# Designing a minibinder against a Stenotrophomonas fimbrial protein

The target is a fimbrial protein from Stenotrophomonas, or possibly one domain of it.

Target sequence: MPTPGSTAKEKPVAVRLSCGTDAPRAQITLTDAGDPTNSGSQLTPTADSDAKGVRVQLLQAGSEVNFGRIWDFEPGVGGTHDIAFTARYIRTSEALVPGLIKGEAVLNVDYW

The starting design has 71 residues: HNYARLKLLVVGRMNPDGTLFGLVAYFRPLSSRNPNGSMTVTPVAAKPTSEDEAELAEEAEEAEAEEEEEQ

Predicted structure:
């Protein structure tokens, strides 16, 4: 990963919304726990992270997430629905320093 | 109204030679309010896909357990 913007090691992660016969109506937000003003897709490294030059980036359906943005989730049917994300390394422009890379996000689901 | 909040933890490590060790990602519940029982929000279980990721997941779980016991 020598070039800024290069990515590696994609991992899926998800939550499951289990509804009965009623279709869910929800508003969903994903936020960077390390920086509430971050509106991008790259998590702020936690205080115990050592590494530099890489971060964790989150995607949804192949697109970069937007931290802090609220989106509607109205699938129109009941049953189970997965809200899935992908986590990956992304190369930044900083010089590489090896070590631990940790990021934390909060998923908030408000539903009716 | 109802809500669920979950923490997403993503843990990885870059080796001294610049290679990437692995990446582990999982949700943990934080809080919820569901007085009508209308919907349940639960983490989807994921298993590490390699021996390196299994090791990283174990290290992350041990670190969380140690933090809880230090009180």
């Amino acid at each position: 990963m020598p070039t800024p913007g290069s990515t590696a090691k994609e991992k899926p992660v998800a939550v499951r919304l289990s509804c009965g016969t009623d279709a869910p109506r929800a508003q969903i937000t994903l936020t960077d726990a390390g920086d509430p003003t971050n509106s991008g897709s790259q998590l702020t490294p936690t205080a115990d992270s050592d590494a530099k030059g890489v971060r964790v980036q989150l995607l949804q359906a192949g697109s970069e997430v937007n931290f802090g943005r609220i989106w509607d989730f109205e699938p129109g049917v009941g049953g189970t629905h997965d809200i899935a994300f992908t986590a990956r390394y992304i190369r930044t422009s900083e010089a590489l320093v090896p070590g631990l890379i940790k990021g934390e996000a909060v998923l908030n689901v408000d539903y009716w | 109204h109802n809500y669920a909040r979950l923490k997403l933890l993503v843990v990885g490590r870059m080796n001294p030679d610049g290679t990437l060790f692995g990446l582990v990602a999982y949700f943990r519940p934080l809080s919820s309010r569901n007085p009508n029982g209308s919907m349940t929000v639960t983490p989807v279980a994921a298993k590490p896909t390699s021996e390196d990721e299994a090791e990283l997941a174990e290290e992350a779980e041990e670190a969380e357990a140690e933090e809880e016991e230090e009180q």

The site is mostly beta strand. The binder's first strand pairs with target G99 to Y111, its third pairs with target A14 to S18, and its second lies over target V13, F85, A87 and Y89. All structures and binding outcomes here are computed, not measured.

Each variant is built on the current lead, initially the starting design, and compared with it. Residue numbers refer to the binder unless marked as target.

## L8->F + F27->L + E53->D

L8 packs against target V13, L58 and A105, F27 against a patch including target V15 and F85, and E53 forms a salt bridge with target K11. Is this variant predicted to have less affinity than the current lead?

Result: No, about the same, and the lead stands. F8 gains target F85 while L27 loses it, so the swaps may offset each other. D53 keeps the salt bridge.

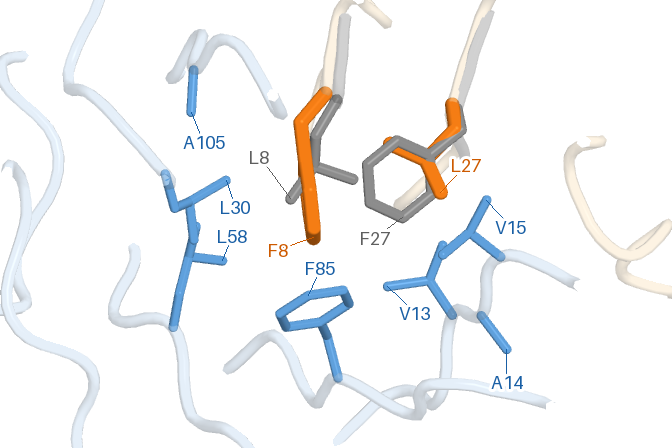
L8->F and F27->L near target V13, V15 and F85, with old side chains gray, new ones orange and target residues blue. Dashes in these pictures mark polar contacts in a single prediction; the description keeps to bonds found in a majority of the models.

## Y3->F + L20->D

Y3 rests on target D110, and loop residue L20 on target M1, K9 and Y89. Is predicted binding impaired?

Result: No, it is preserved, and the lead stays. F3 keeps its contact without the hydroxyl. D20 loses target M1 but forms a salt bridge with target K9, perhaps an even trade.

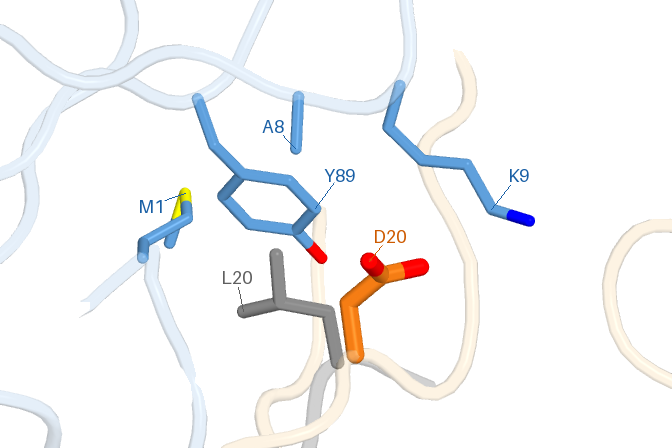
L20->D beside target M1, K9 and Y89.

## L6->F + V10->N

On the first strand, L6 touches target V15, and V10 touches target V56 and A87. Could these changes boost predicted affinity?

Result: No, it likely stays level, leaving the lead unchanged. F6 adds packing on target L107. N10 loses target A87 but hydrogen-bonds to the backbone of target G103, which may compensate for placing an amide among nonpolar residues.

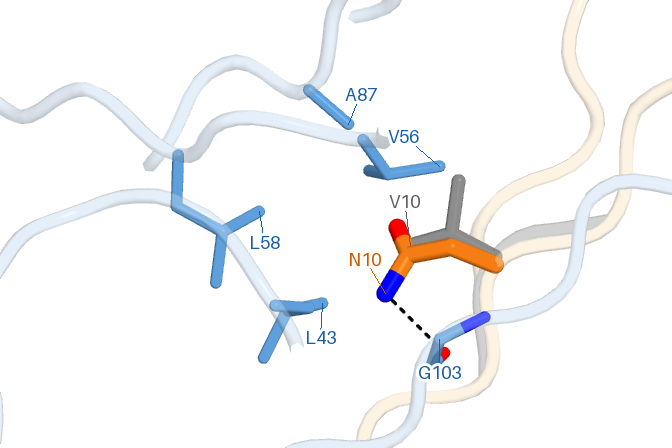
V10->N near target V56, A87 and G103.

## N2->M + V11->Y + V44->A

N2 lies against target Y111, V11 against target K102, and V44 against target A14, V15 and R16. Is predicted binding preserved?

Result: Yes, essentially, and the lead stands. M2 reaches target W112, Y11 stays on target K102, and A44 retains only target A14. The backbone hydrogen bonds at positions 2 and 44 survive, which may explain the tolerance.

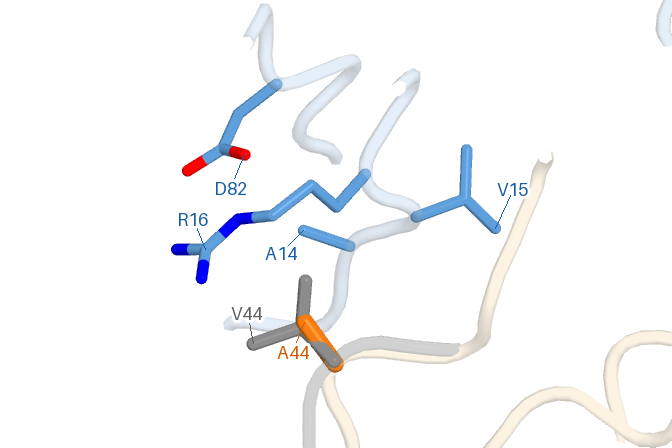
V44->A beside target A14, V15 and R16.

## L9->V + Y26->F + T40->I

L9 packs on target E104, Y26 grazes target V13, and T40 pairs with target S18 through its backbone. Does this variant have less modelled affinity?

Result: No, it has more and becomes the current lead. V9 only brushes the target, F26 and I40 keep the old contacts, and V11 gains target L100. Valine and isoleucine favor strands and may steady the pairing, but the contacts offer no clear explanation.

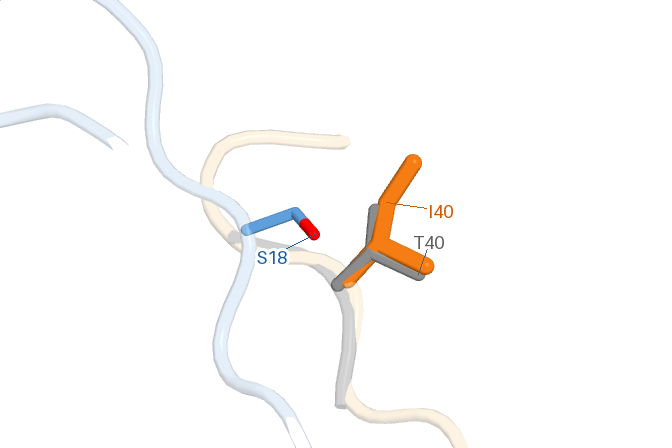
T40->I opposite target S18.

## L6->I + V9->I + V10->P

L6 pairs with target L107, V9 brushes target K102 and G103, and V10 pairs with target G103 while touching target V56 and A87. Is predicted binding impaired?

Result: Yes, and the changes are dropped. I6 keeps its pairing, I9 packs on target K102 and E104, and P10 trades target A87 for L43. A backbone bond to target G103 remains, but proline has no amide hydrogen to donate and plausibly strains the strand.

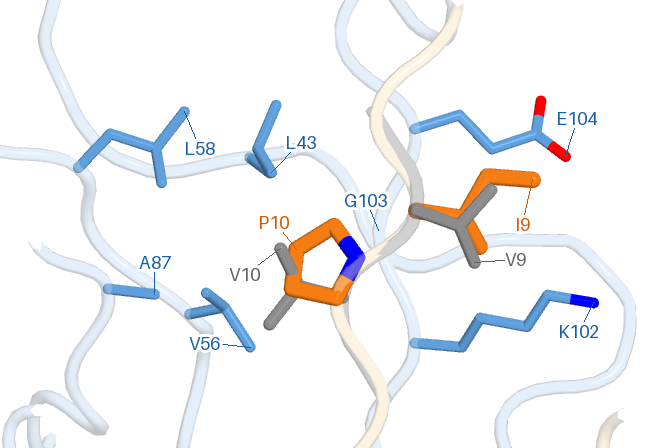
V10->P and V9->I near target V56, K102, G103 and E104.

## L8->I + L23->V + T42->S

L8 contacts target V13, L58 and A105, L23 contacts target K11 and A87 to Y89, and T42 pairs with target R16. Could this combination boost predicted affinity?

Result: No, it likely reduces binding and is discarded. V23 and S42 keep the old contacts, whereas I8 loses target V13 and L58 and gains F85. Branching near the backbone may fit this pocket less well than leucine or phenylalanine does.

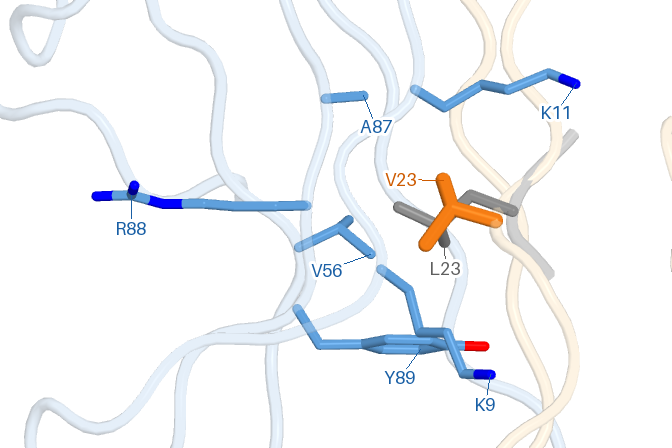
L23->V against target K9, K11, A87 and Y89.

## L8->S + M39->I + P43->N

L8 sits in its nonpolar pocket, M39 packs on target L17, C19 and Y111, and P43 skims target A14 and V15. Is predicted binding preserved?

Result: No, it is reduced, so the lead stays. Small, polar S8 loses target V13 and L58, probably leaving the pocket underfilled. I39 gains target P24 but loses a hydrogen bond to target Y111, while N43 remains peripheral.

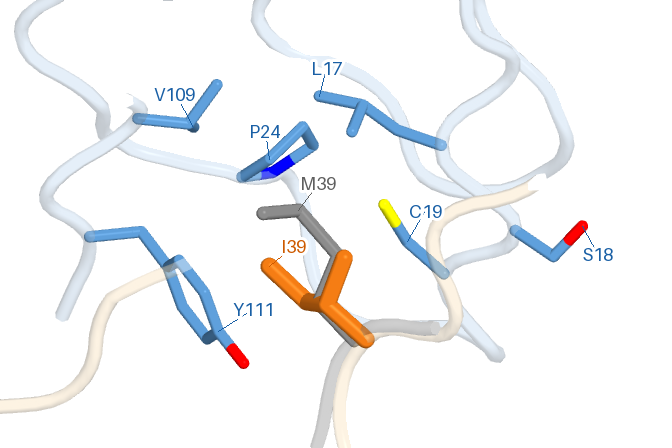
M39->I among target L17, C19, P24 and Y111.

## S38->K + E70->A

Loop residue S38 lies loosely near target S18 and Y111, and helix residue E70 has no stable contact. Is this variant expected to have less affinity?

Result: No, it has more and takes over as the current lead. K38 packs on target W112, and N2 gains a hydrogen bond to the backbone of target Y111. Lysine's long chain suits an aromatic face, although A70, still out of contact, could help indirectly.

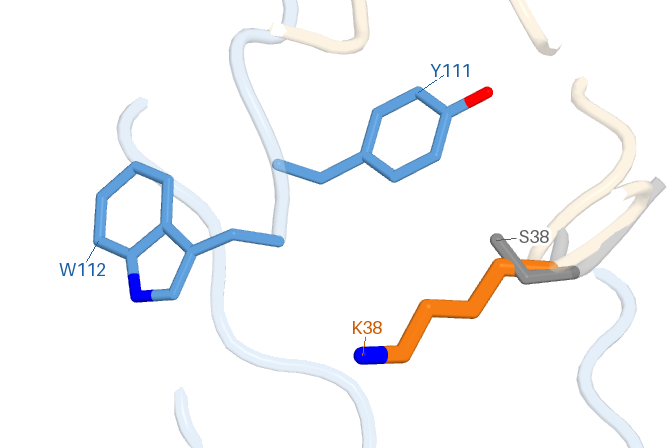
S38->K near target Y111 and W112.

## N15->Q + P43->A + L56->A

N15 only brushes target P98, P43 target A14 and V15, and L56 target L100. Is predicted binding impaired?

Result: Yes, severely, and the variant is rejected. Q15 and A43 remain marginal, and A56 leaves the target. V11 loses target L100, and E64 loses a salt bridge with target K102. The helix may shift, or losing proline may loosen the third strand, but the contacts hardly explain so large a drop.

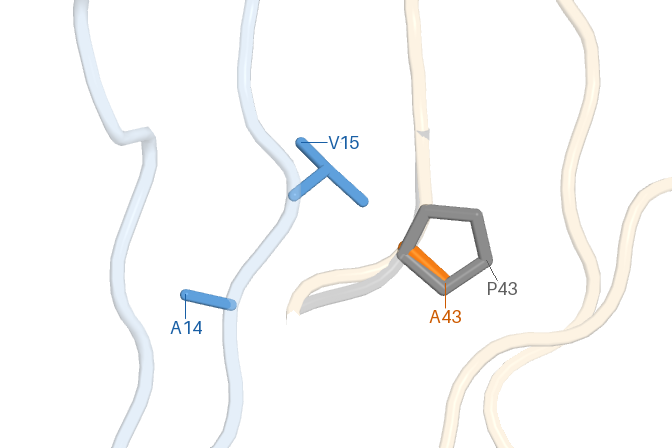
P43->A beside target A14 and V15.

## N15->G + A25->R

N15 grazes target P98, and A25, on the second strand, packs on target V13. Could these changes boost predicted affinity?

Result: No, binding likely weakens, and neither is kept. R25 reaches target K11 and hydrogen-bonds to the backbone of target P12, but brings positive charge beside a lysine. G15 still grazes target P98 and may make its loop too flexible.

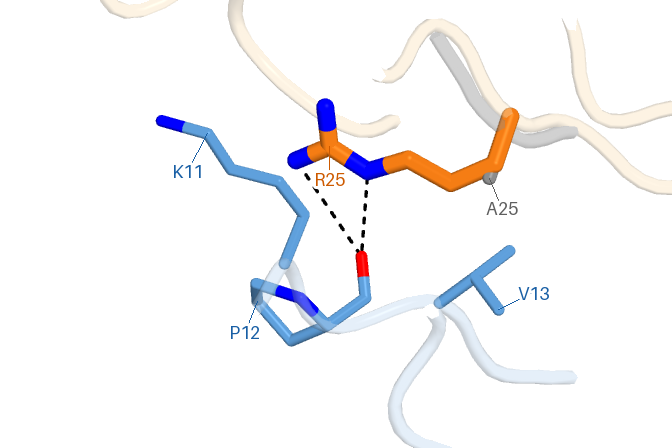
A25->R near target K11, P12 and V13.

## H1->Q + M39->L

H1 hydrogen-bonds to target D110, and M39 packs on target L17, C19 and Y111. Is predicted binding preserved?

Result: Yes, essentially, and the lead stands. Q1 makes no lasting contact, and L39 keeps the packing but loses a hydrogen bond to target Y111. Neither bond appears essential.

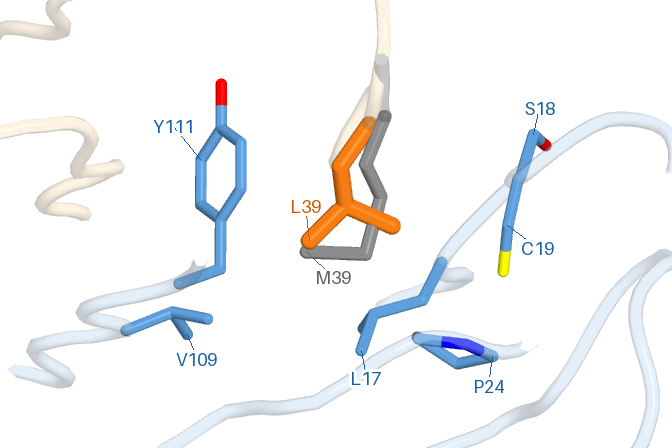
M39->L among target L17, C19 and Y111.

## M14->L + G22->A

M14 ends the first strand against target V54, L96 and P98, while G22 skims target K9 and Y89. Does this variant have less modelled affinity?

Result: Yes, it has less and is set aside. L14 loses target V54, perhaps lacking methionine's reach. A22 brushes only target K9, and its methyl group may disturb a spot suited to glycine.

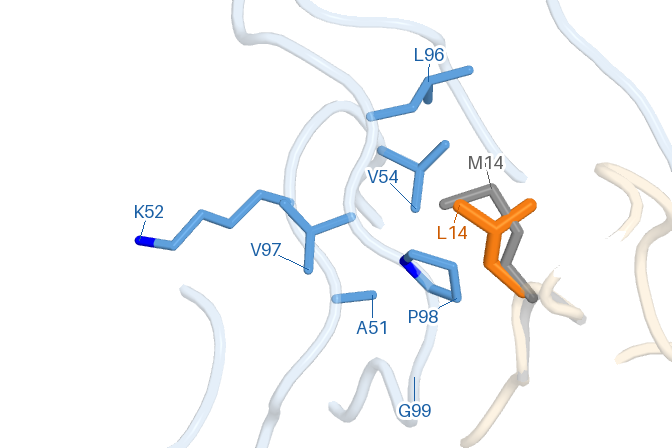
M14->L near target V54, L96 and P98.

## N2->Y + A25->M + F27->Y

N2 hydrogen-bonds to target Y111, A25 touches target V13, and F27 covers target V13 to V15, F85 and L107. Is predicted binding impaired?

Result: Yes, greatly, and the lead stays. Y27 loses target F85 and L107, M25 extends to target K11, and Y2 loses one hydrogen bond. L8 and V10 also lose packing. A hydroxyl in this greasy patch and extra bulk at position 25 may disrupt the core.

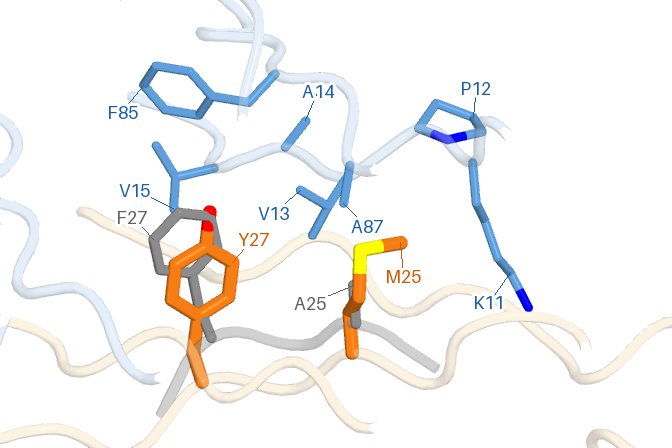
F27->Y and A25->M near target K11, V13, V15 and F85.

## T42->E + T49->D + A57->L

T42 pairs with target R16, loop residue T49 lightly touches target K11, and helix residue A57 has no stable contact. Could these changes boost predicted affinity?

Result: Yes, they likely do, and this variant becomes the current lead. D49 forms a salt bridge with target K11, the most direct explanation. E42 keeps its backbone pairing and may complement the charge of target R16, though no salt bridge appears. L57 stays off the target.

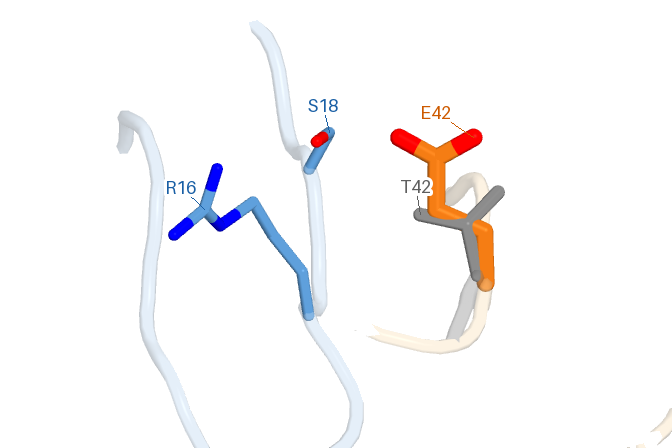
T42->E beside target R16 and S18.

## H1->R + N2->R + D49->W

H1 has no steady partner in the current lead, N2 hydrogen-bonds to target Y111, and D49 bridges to target K11. Is predicted binding preserved?

Result: No, it is reduced, and the changes are dropped. R1 gains target W112, but R2 loses a hydrogen bond. W49 packs on target K11 and P12, probably a poor substitute for the salt bridge.

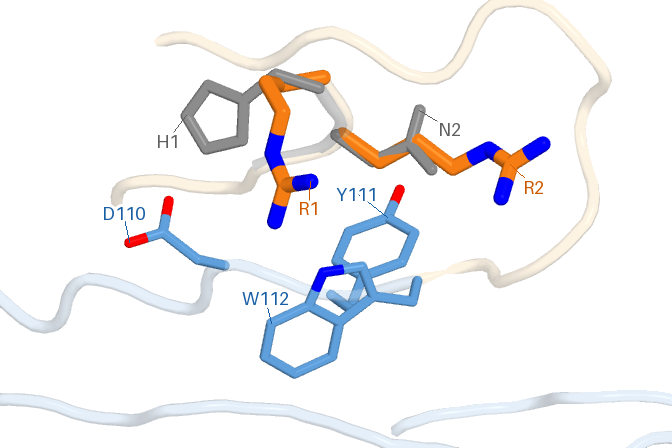
N2->R and H1->R near target D110, Y111 and W112.

## Y3->F + L23->T + V24->K

Y3 rests on target D110, L23 packs on target K9 and A87 to Y89, and V24 grazes target K11. Is this variant expected to have less affinity?

Result: Yes, far less, so the lead stands. F3, tolerated earlier, keeps its contact. T23 hydrogen-bonds to target Y89 and touches target K11, but loses target K9, A87 and R88. That lost packing is a likely cause, and K24 may also repel target K11.

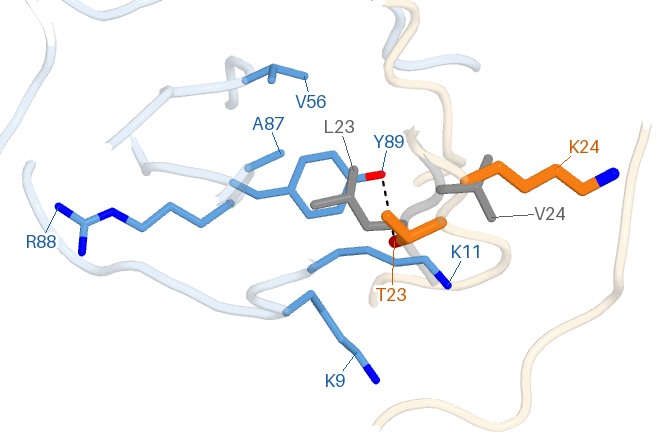
L23->T and V24->K near target K11, A87, R88 and Y89.

## What this target wants from a binder

The best design carries L9->V + Y26->F + T40->I + S38->K + E70->A + T42->E + T49->D + A57->L. It is predicted to bind far better than the start, with a confidently modelled interface.

Final sequence: HNYARLKLVVVGRMNPDGTLFGLVAFFRPLSSRNPNGKMIVEPVAAKPDSEDEAELLEEAEEAEAEEEEAQ

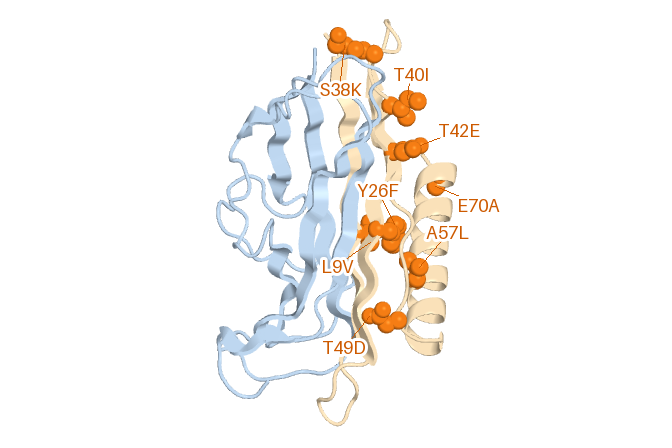
The final complex, with the target pale blue, the binder pale orange and side chains that differ from the start as orange spheres.

Because every variant combines changes, preferences at single positions are inferences. The predictions favor backbone pairing along both target strands, from binder positions 2 to 14 and 40 to 44, with strand-friendly residues such as V9 and I40. They favor a nonpolar core: leucine or phenylalanine at 6, 8 and 27, methionine at 14, leucine at 23, methionine or leucine at 39, and a small alanine at 25. At the rim, they favor acidic residues at 49 and 53 facing target K11, and lysine at 38 against target W112.

The predictions argue against proline at 10, isoleucine or serine at 8, shorter side chains at 23, bulk at 25, tyrosine at 27 and positive charge near target K11. They also favor keeping N15, G22, P43 and L56, since every variant replacing one fares worse despite their sparse contacts.